The target is a polymer-forming cytoskeletal protein from Oscillospiraceae.

Target sequence: MEQEAFINWERRSIIGARARLRGNIACPALEVYGEVAGEISAEGTVLLHPGARVTGSLRAGQVVLRPGAVLTKAQGGSL

Starting antibody Fv, with heavy (H:) and light (L:) chains each numbered sequentially: VH: QVQLVQSGAEVKKPGASVKVSCKGSGYNFTLYVLHWVRQAPGQRLEWIGEILPLLNSPKYNQKFKGRVTLTVDISASTAYMELSSLRSEDTAVYYCAREQGYSPSEDDRPIWGQGTLVTVSS VL: DVVMTQSPLSLPVTPGEPASISCRSSQSLLSGSGYNLLNWYLQKPGQSPQLLIYGASNRLSGVPDRFSGSGSGTDFTLKISRVEAEDVGVYYCMQYYQWPFTFGQGTKVEIK

Predicted starting complex, target first:
């Protein structure tokens, strides 16, 4: 189980299970185990693993939401 | 209909390798994580690993440490599990299973293959 | 590895009576998002396993409402309010909180 984020702008970034990030992420591809609050933008795939939580907007070439992951869109600026 | 069809039973000697195939149909093969799970006679289910075909990024149960390889052939909608250096305790039914998904155009129910018996004996 | 412990391992039941199966994990399965990463499966005789309950308490579409799951953290329960003949088989809990995913020993439910 990963505790922190690993950012790789050439391939794939990883938000580890204990990571709790607030803000915006722009990267080629992203795997999320932990929490992200904000805006995600990826050219390729965003994969949300079991236990992941993303609050905000998500734009990607492909989104894969595994069982136990939560994607909650922010409404009217609520995060 | 969504279906996973596995290759037939295998009988192997200790030290050999086996490669079990799992062909998916009726859904977008690239978008769902496939799991491999085995069950030795009278034993509990045991998770071997998983792979998302879209990313071709397998994860393995460390118990199998270097003996298992998960691959996919996207053009054939087929996944493979290869287990090497076989031992008698590897005798089991091997299942592939598509996990639940969230595709808006497809059934999100998990689906299991029919199982493949691998027997390892002298 | 997370150790999953089921009890009982054998559960003979009279048709129409309730059944209750316990599953305990060696660590909490409650994710930071408040979701318990625990599934329940039924393996009927001669069949592949089938998912009944996901996220500890969510019944999969098409599963009869006599099945219910409850619990959080380390202690989980599957209940069948009135056992029917088609409910016989082995019930497994599985954690997907961390790799490797692990199953309980199984609880064999049979008609007595």
């Amino acid at each position: 189980m990963e505790q922190e984020a690993f950012i790789n702008w050439e391939r794939r970034s990883i938000i580890g299970a204990r990571a709790r990030l607030r803000g915006n992420i722009a990267c080629p591809a992203l795997e999320v185990y932990g929490e992200v609050a904000g805006e995600i933008s990826a050219e390729g795939t965003v994969l949300l693993h079991p236990g992941a939580r993303v609050t905000g907007s998500l734009r990607a070439g492909q989104v894969v939401l595994r069982p136990g992951a939560v994607l909650t869109k922010a409404q009217g600026g609520s995060l | 209909q969504v279906q996973l069809v596995q290759s037939g039973a295998e009988v192997k000697k200790p030290g050999a390798s086996v490669k079990v195939s799992c062909k998916g149909s009726g859904y977008n093969f690239t978008l769902y994580v496939l799991h491999w799970v085995r069950q030795a006679p009278g034993q509990r289910l045991e998770w071997i690993g998983e792979i998302l075909p879209l990313l071709n990024s397998p994860k393995y149960n460390q118990k199998f440490k270097g003996r298992v390889t998960l691959t996919v052939d996207i053009s054939a909608s087929t996944a493979y599990m290869e287990l090497s250096s076989l031992r008698s305790e590897d005798t089991a039914v091997y299942y592939c299973a598509r996990e639940q998904g969230y595709s808006p155009s497809e059934d999100d129910r998990p689906i299991w293959g029919q199982g493949t018996l691998v027997t390892v004996s002298s | 590895d997370v150790v999953m412990t089921q009890s009982p391992l054998s559960l003979p039941v009279t048709p129409g009576e309730p059944a209750s199966i316990s599953c305990r994990s060696s660590q909490s399965l409650l994710s930071g998002s408040g979701y318990n990463l625990l599934n329940w499966y039924l393996q009927k005789p001669g069949q592949s396993p089938q998912l009944l309950i996901y996220g500890a308490s969510n019944r999969l579409s098409g599963v009869p409402d006599r099945f219910s799951g409850s619990g959080s953290g380390t202690d989980f329960t599957l209940k069948i309010s009135r056992v029917e003949a088609e409910d016989v088989g082995v019930y497994y809990c599985m954690q997907y909180y961390q790799w490797p995913f692990t199953f309980g020993q199984g609880t064999k439910v049979e008609i007595k």

Nothing here is measured in a lab; every structure and every outcome is a computed prediction.

Would H:L55Q/H:Y102M help or hurt the interaction, given that H:Leu55 only grazes the target while H:Tyr102 lies against its Leu65, Arg66 and Pro67? Hurt, by prediction. The mutant cannot be placed reliably on the target. Losing the aromatic ring may be the cause, but the two mutations cannot be judged separately.

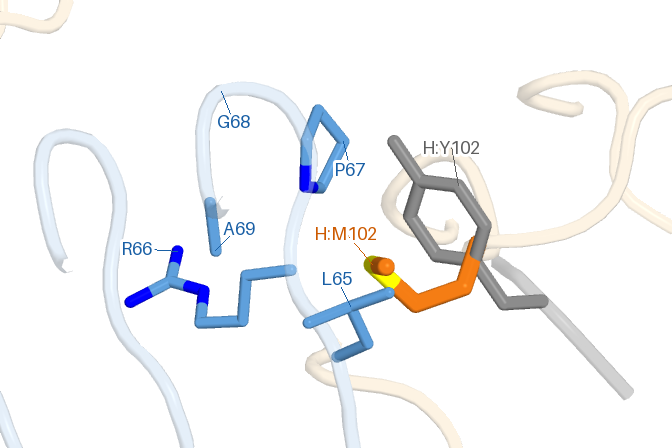
H:Y102M overlaid on the earlier pose, with the old side chain gray, the new one orange and target residues Leu65 to Ala69 blue. These views use one predicted model apiece and draw its polar contacts as dashes; only those that persist from model to model count as bonds in the text.

H:Glu50 forms a salt bridge with the target's Arg66, and L:Tyr97 has no consistent partner. Would H:E50Q/L:Y97W be a gain or a loss for binding? A predicted loss, with no dependable bound structure. Glutamine lacks the charge that pairs with arginine, a plausible cause, although the bulkier tryptophan could also contribute.

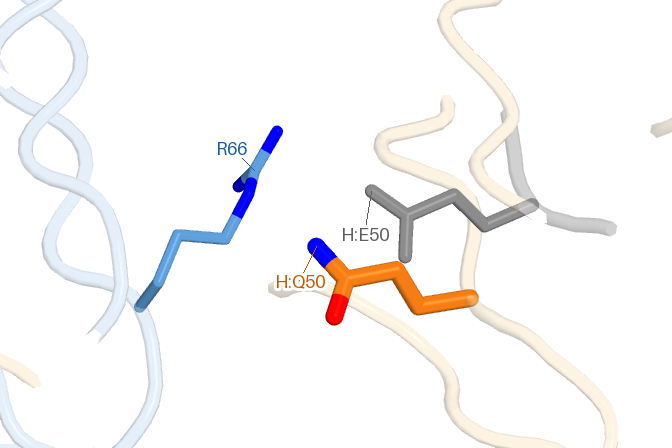
H:E50Q beside the target's Arg66.

Imagine changing only H:Leu54, which rests on the target's Thr45. How would the affinity of H:L54H compare? Lower, as computed, and the binding geometry becomes uncertain. A polar ring may fit against threonine's methyl group less well than leucine does.

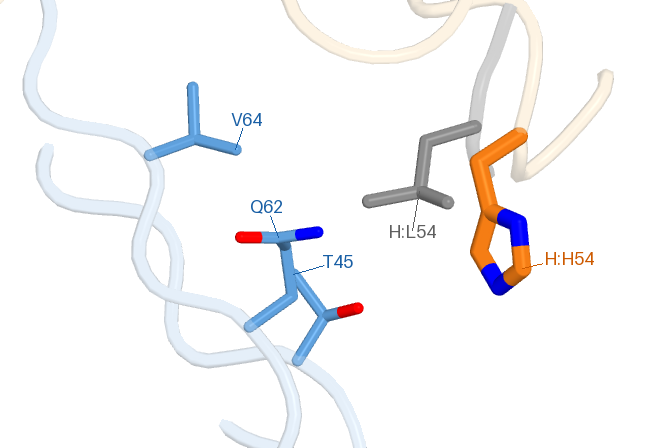
H:L54H overlaid on the earlier pose, near the target's Thr45, Gln62 and Val64.

Would H:Y102I, which removes the ring from the target's Leu65, Arg66 and Pro67, help or hurt? It is predicted to hurt, so the starting sequence remains the working design. No clear docking emerges, suggesting that hydrophobic character alone cannot replace this tyrosine.

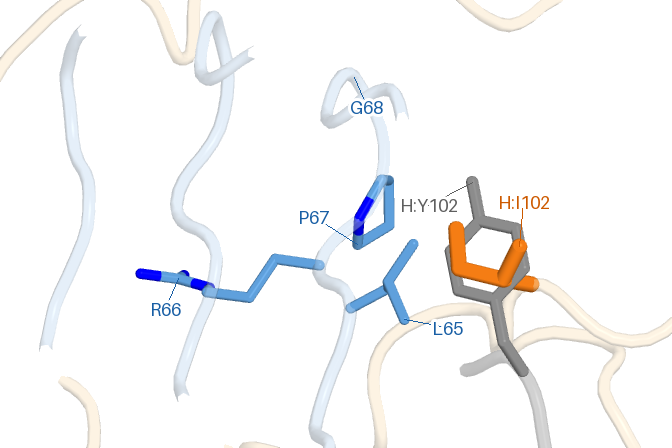
H:Y102I beside target residues Leu65 to Gly68.

L:Gly32, in the first light-chain loop, scarcely reaches the target's Glu35 and Arg53. Would L:G32I be a gain or a loss? A large predicted gain, and this mutant becomes the working design. L:Ile32 lies against the target's Arg20 and Glu35, whose charged side chains also offer nonpolar carbon stems. Nearby, L:Ser33 gains packing and a backbone-to-backbone hydrogen bond with the target's Gly51, and L:Tyr35 reaches the target's Val70. Filling one gap seems to seat the whole loop.

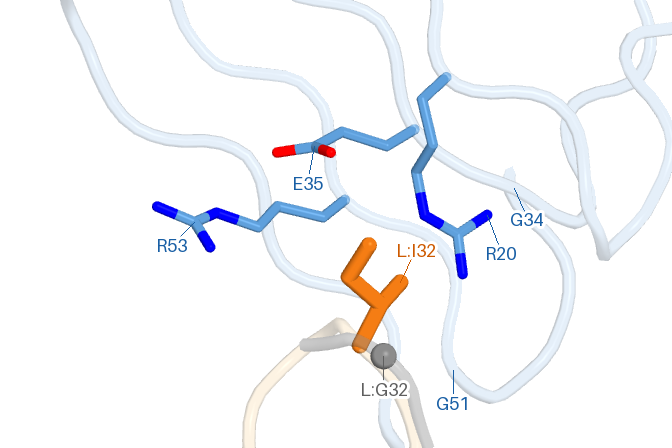
L:G32I among the target's Arg20, Glu35, Gly51 and Arg53.

L:Ser33 now touches the target's Gly51 and Val70 and hydrogen-bonds to its backbone at Gly51 and Gly68. How would affinity compare with L:S33Y? Far lower in the prediction, which finds no trustworthy arrangement. A site so close to the target's backbone probably has no room for a ring.

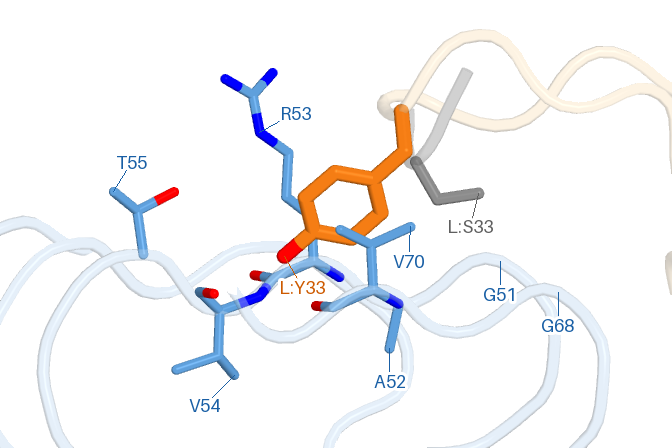
L:S33Y overlaid on the earlier pose, near the target's Gly51, Gly68 and Val70.

L:Tyr35 covers the target's Gly68 and Val70, and L:Tyr96 covers the target's Pro50 and Pro67. Would L:Y35Q/L:Y96M help or hurt? Hurt badly, as modelled, leaving the antibody's placement unresolved. Aromatic faces suit proline rings and exposed backbone, so either tyrosine, or both, may be missed.

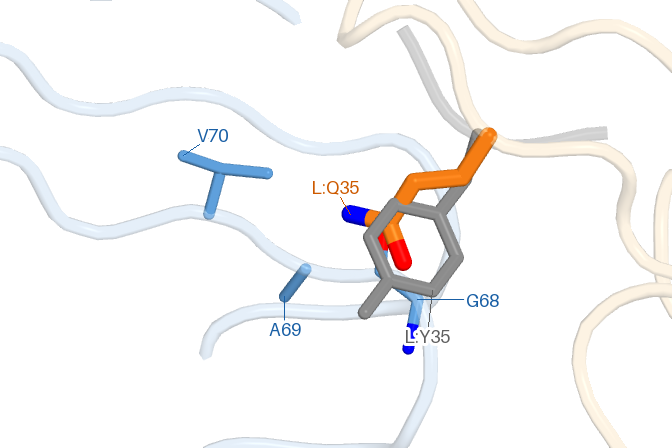
L:Y35Q beside the target's Gly68, Ala69 and Val70.

Return to H:Tyr102, still against the target's Leu65, Arg66 and Pro67. Would H:Y102P be a gain or a loss? A computed gain, and it joins the working design. H:Pro102 keeps only the contact with the target's Leu65, so contacts do not explain the improvement. Proline restricts the backbone and may hold the third heavy-chain loop in a favorable shape.

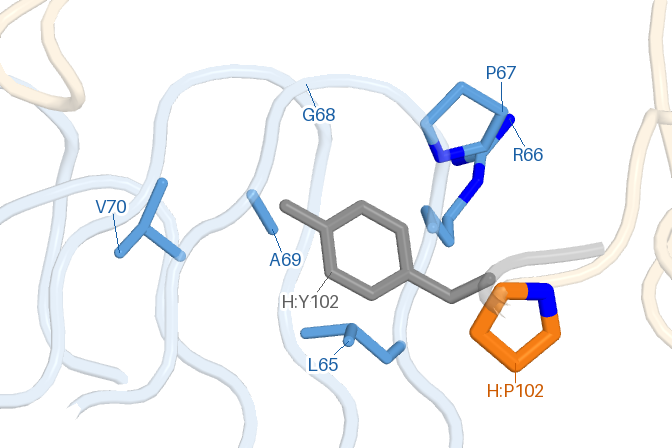
H:Y102P beside target residues Leu65 to Val70.

Imagine H:P102V/L:S31L, which replaces both that proline on the target's Leu65 and the serine on the target's Gly51. How would affinity compare? It is expected to be far lower, and no convincing complex forms. Valine may loosen one loop while leucine crowds the other, but this mutant cannot apportion the damage.

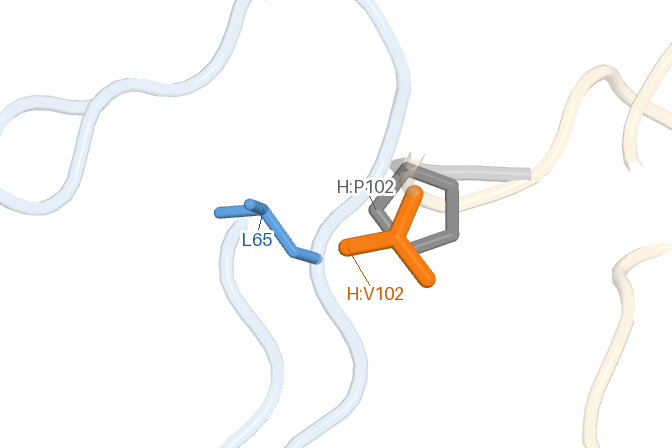
H:P102V overlaid on the earlier pose, beside the target's Leu65.

L:Gln98 just brushes the target's Met1. Would L:Q98D help or hurt? Neither, really: predicted binding is about the same, and glutamine stays. The aspartate does hydrogen-bond to the backbone of the target's Met1, but a bond to a presumably mobile chain end may be worth little.

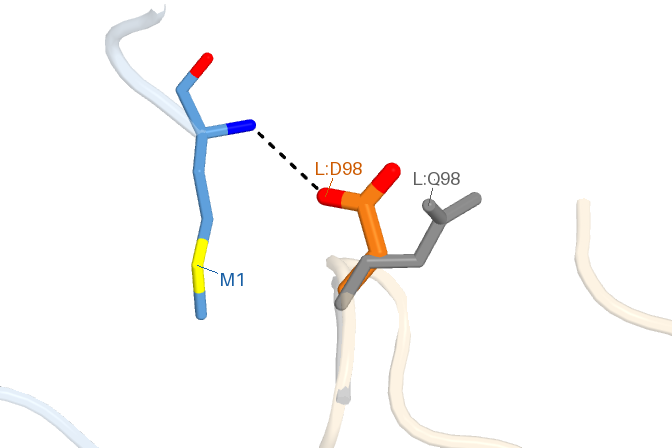
L:Q98D beside the target's Met1.

Would L:S31N, enlarging the serine that sits on the target's Gly51, be a gain or a loss? A large predicted loss. Asparagine keeps that contact, but L:Ser33 loses its packing and backbone pairing with the target's Gly51, along with its hydrogen bond to the target's Gly68. The extra bulk apparently displaces the loop, so the cost appears two residues away.

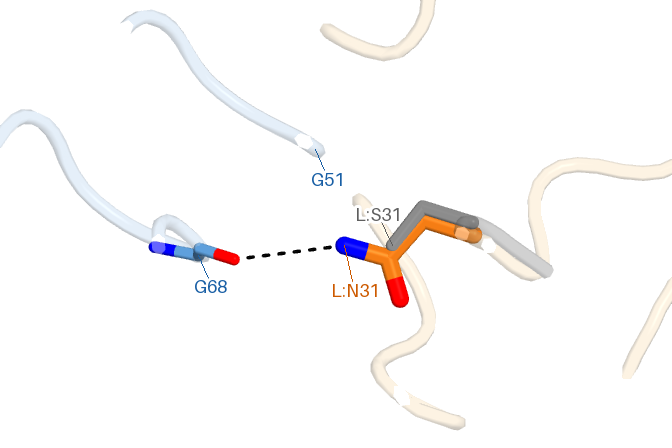
L:S31N near the target's Gly51 and Gly68.

Suppose the only mutation is H:P102T, at the proline touching the target's Leu65. How would affinity compare? Lower than the working design's, by prediction. Threonine keeps the contact and adds a hydrogen bond to that leucine's backbone, while L:Trp99 loses touch with the target's Met1. Proline's constraint on the loop may be worth more than the added bond.

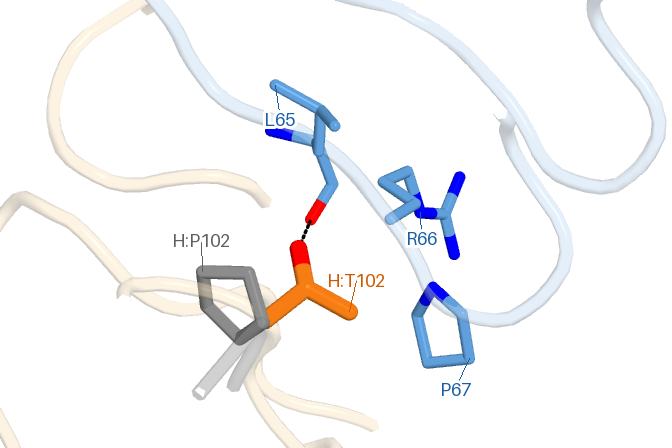
H:P102T beside the target's Leu65, Arg66 and Pro67.

Would L:S31T, adding just a methyl group to the serine on the target's Gly51, help or hurt? Hurt greatly, as computed. Threonine still meets that glycine, but L:Ser33 loses its packing and backbone bond there, and L:Ile32 leaves the target's Arg20. Even a small branch seems too much.

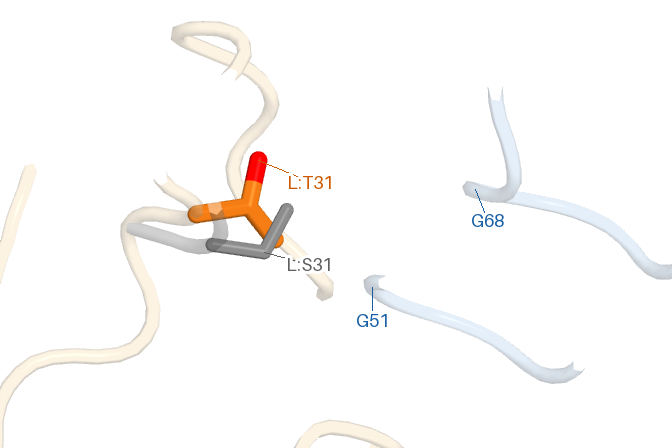
L:S31T near the target's Gly51 and Gly68.

H:His35 lies at the fringe of the target's Arg66, and L:Ser31 remains on the target's Gly51. Would H:H35Y/L:S31A be a gain or a loss? A predicted gain, and both mutations enter the working design. H:Tyr35 is likewise only in light contact with the arginine, and L:Ala31 keeps the glycine contact, so the contacts offer no explanation. Alanine may suit the tight space, but neither mutation can take the credit alone.

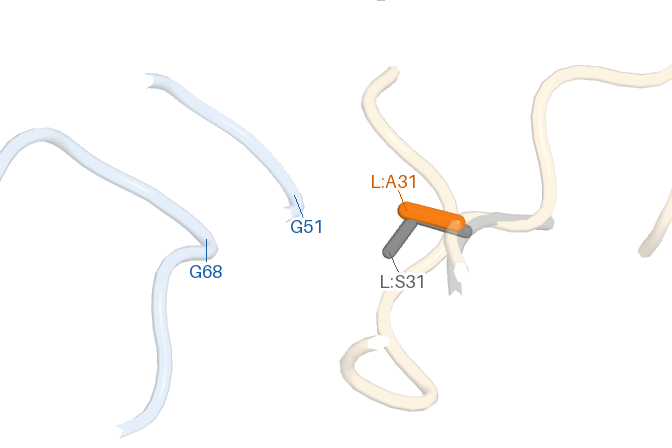
L:S31A near the target's Gly51 and Gly68.

Picture L:A31Y, with a ring replacing the methyl group on the target's Gly51. How would affinity compare? Lower, as modelled. L:Tyr31 keeps the contact and hydrogen-bonds to the backbone of the target's Tyr33, while L:Ile32 trades the target's Arg20 for its Gly34. L:Ser33 swaps its backbone pairing with the target's Gly51 for a different hydrogen bond there and loses its bond to the target's Gly68. The new contacts apparently fail to repay the rearrangement.

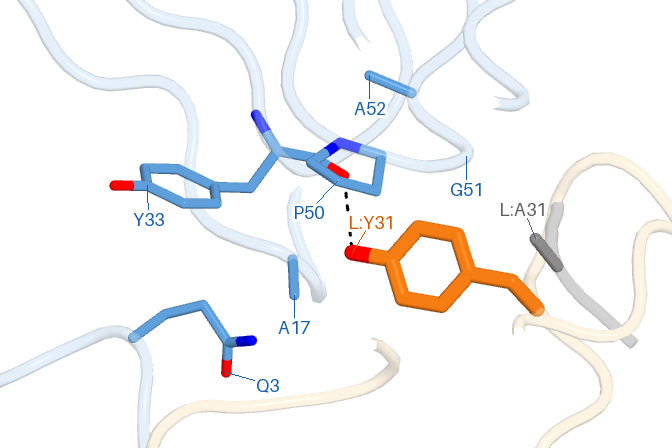
L:A31Y among the target's Tyr33, Pro50 and Gly51.

Would L:A31T, at the same alanine on the target's Gly51, help or hurt? Hurt, the prediction says. Threonine holds the local contact, but L:Ser33 comes away from that glycine and loses its bond to the target's Gly68, again pointing to crowding.

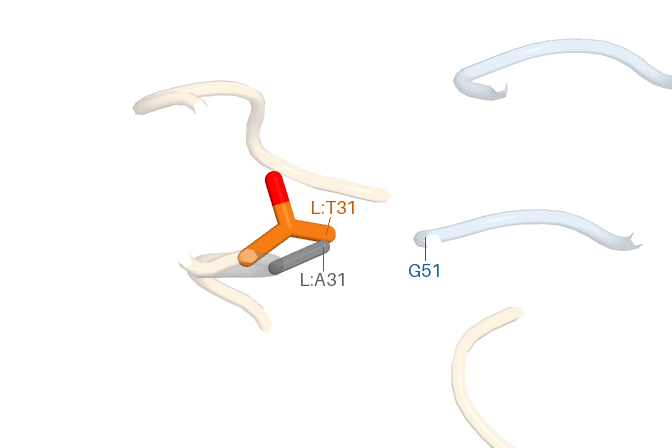
L:A31T beside the target's Gly51.

L:Trp99 spreads across the target's Met1, Tyr33 and His49. Would L:W99E be a gain or a loss? Neither one, by prediction, and tryptophan stays. Glutamate finds no lasting partner, but H:Lys59 gains a hydrogen bond to the target's Tyr33. That may compensate, or the tryptophan may contribute less than its size suggests.

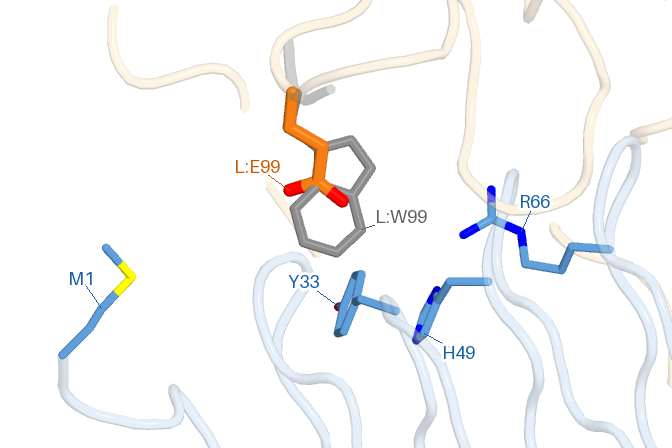
L:W99E near the target's Met1, Tyr33, His49 and Arg66.

Imagine L:A31L, putting a larger hydrophobic group where alanine meets the target's Gly51. How would affinity compare? Far lower, as computed. Leucine touches the target's Gly51 and Gly68, yet L:Ile32 loses the target's Arg20 and Glu35, and L:Ser33 loses its backbone pairing. The leucine seems to gain contact at its neighbors' expense.

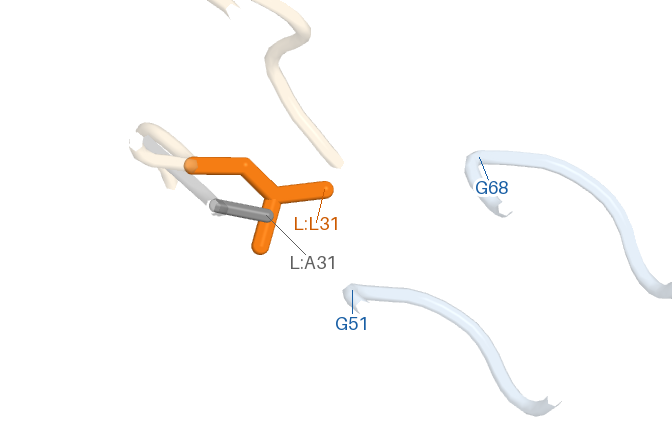
L:A31L near the target's Gly51 and Gly68.

The best design overall carries H:H35Y/H:Y102P/L:S31A/L:G32I. It ranks far above the start in predicted binding, and its interface is modelled with confidence.

Its sequence: VH: QVQLVQSGAEVKKPGASVKVSCKGSGYNFTLYVLYWVRQAPGQRLEWIGEILPLLNSPKYNQKFKGRVTLTVDISASTAYMELSSLRSEDTAVYYCAREQGPSPSEDDRPIWGQGTLVTVSS VL: DVVMTQSPLSLPVTPGEPASISCRSSQSLLAISGYNLLNWYLQKPGQSPQLLIYGASNRLSGVPDRFSGSGSGTDFTLKISRVEAEDVGVYYCMQYYQWPFTFGQGTKVEIK

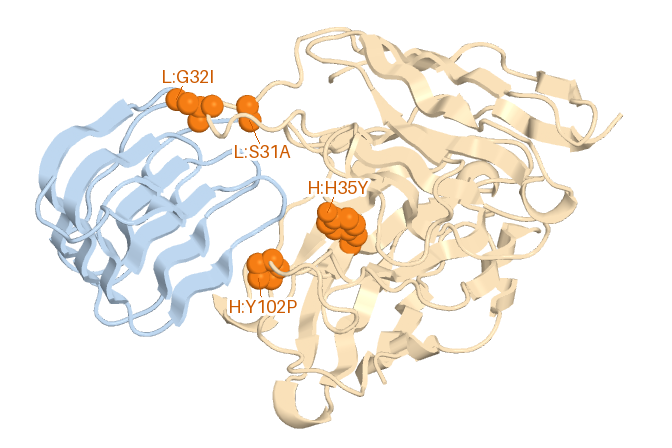
The final complex, with the target pale blue, the binder pale orange and side chains that differ from the start as orange spheres.

So what does this target want? The predictions favor a first light-chain loop fitted closely around the target's Gly51 and Gly68. That means a tiny residue such as L:Ala31, a hydrophobic L:Ile32 against the target's Arg20, Glu35 and Arg53, and a small L:Ser33 that can hydrogen-bond to the target's backbone. They also favor H:Pro102 beside the target's Leu65, probably for its rigidity, and leucine over histidine at H:54, against the target's Thr45.

The favored interface keeps the acidic H:Glu50 and H:Glu99 paired with the target's Arg66, and the aromatic L:Tyr35 and L:Tyr96 over the target's Pro50, Pro67, Gly68 and Val70, though none of these is tested alone. L:98 and L:99 appear more tolerant. The predictions argue against anything larger than serine at L:31, a bulky ring at L:33, and any added contact that costs the backbone pairing with the target's Gly51.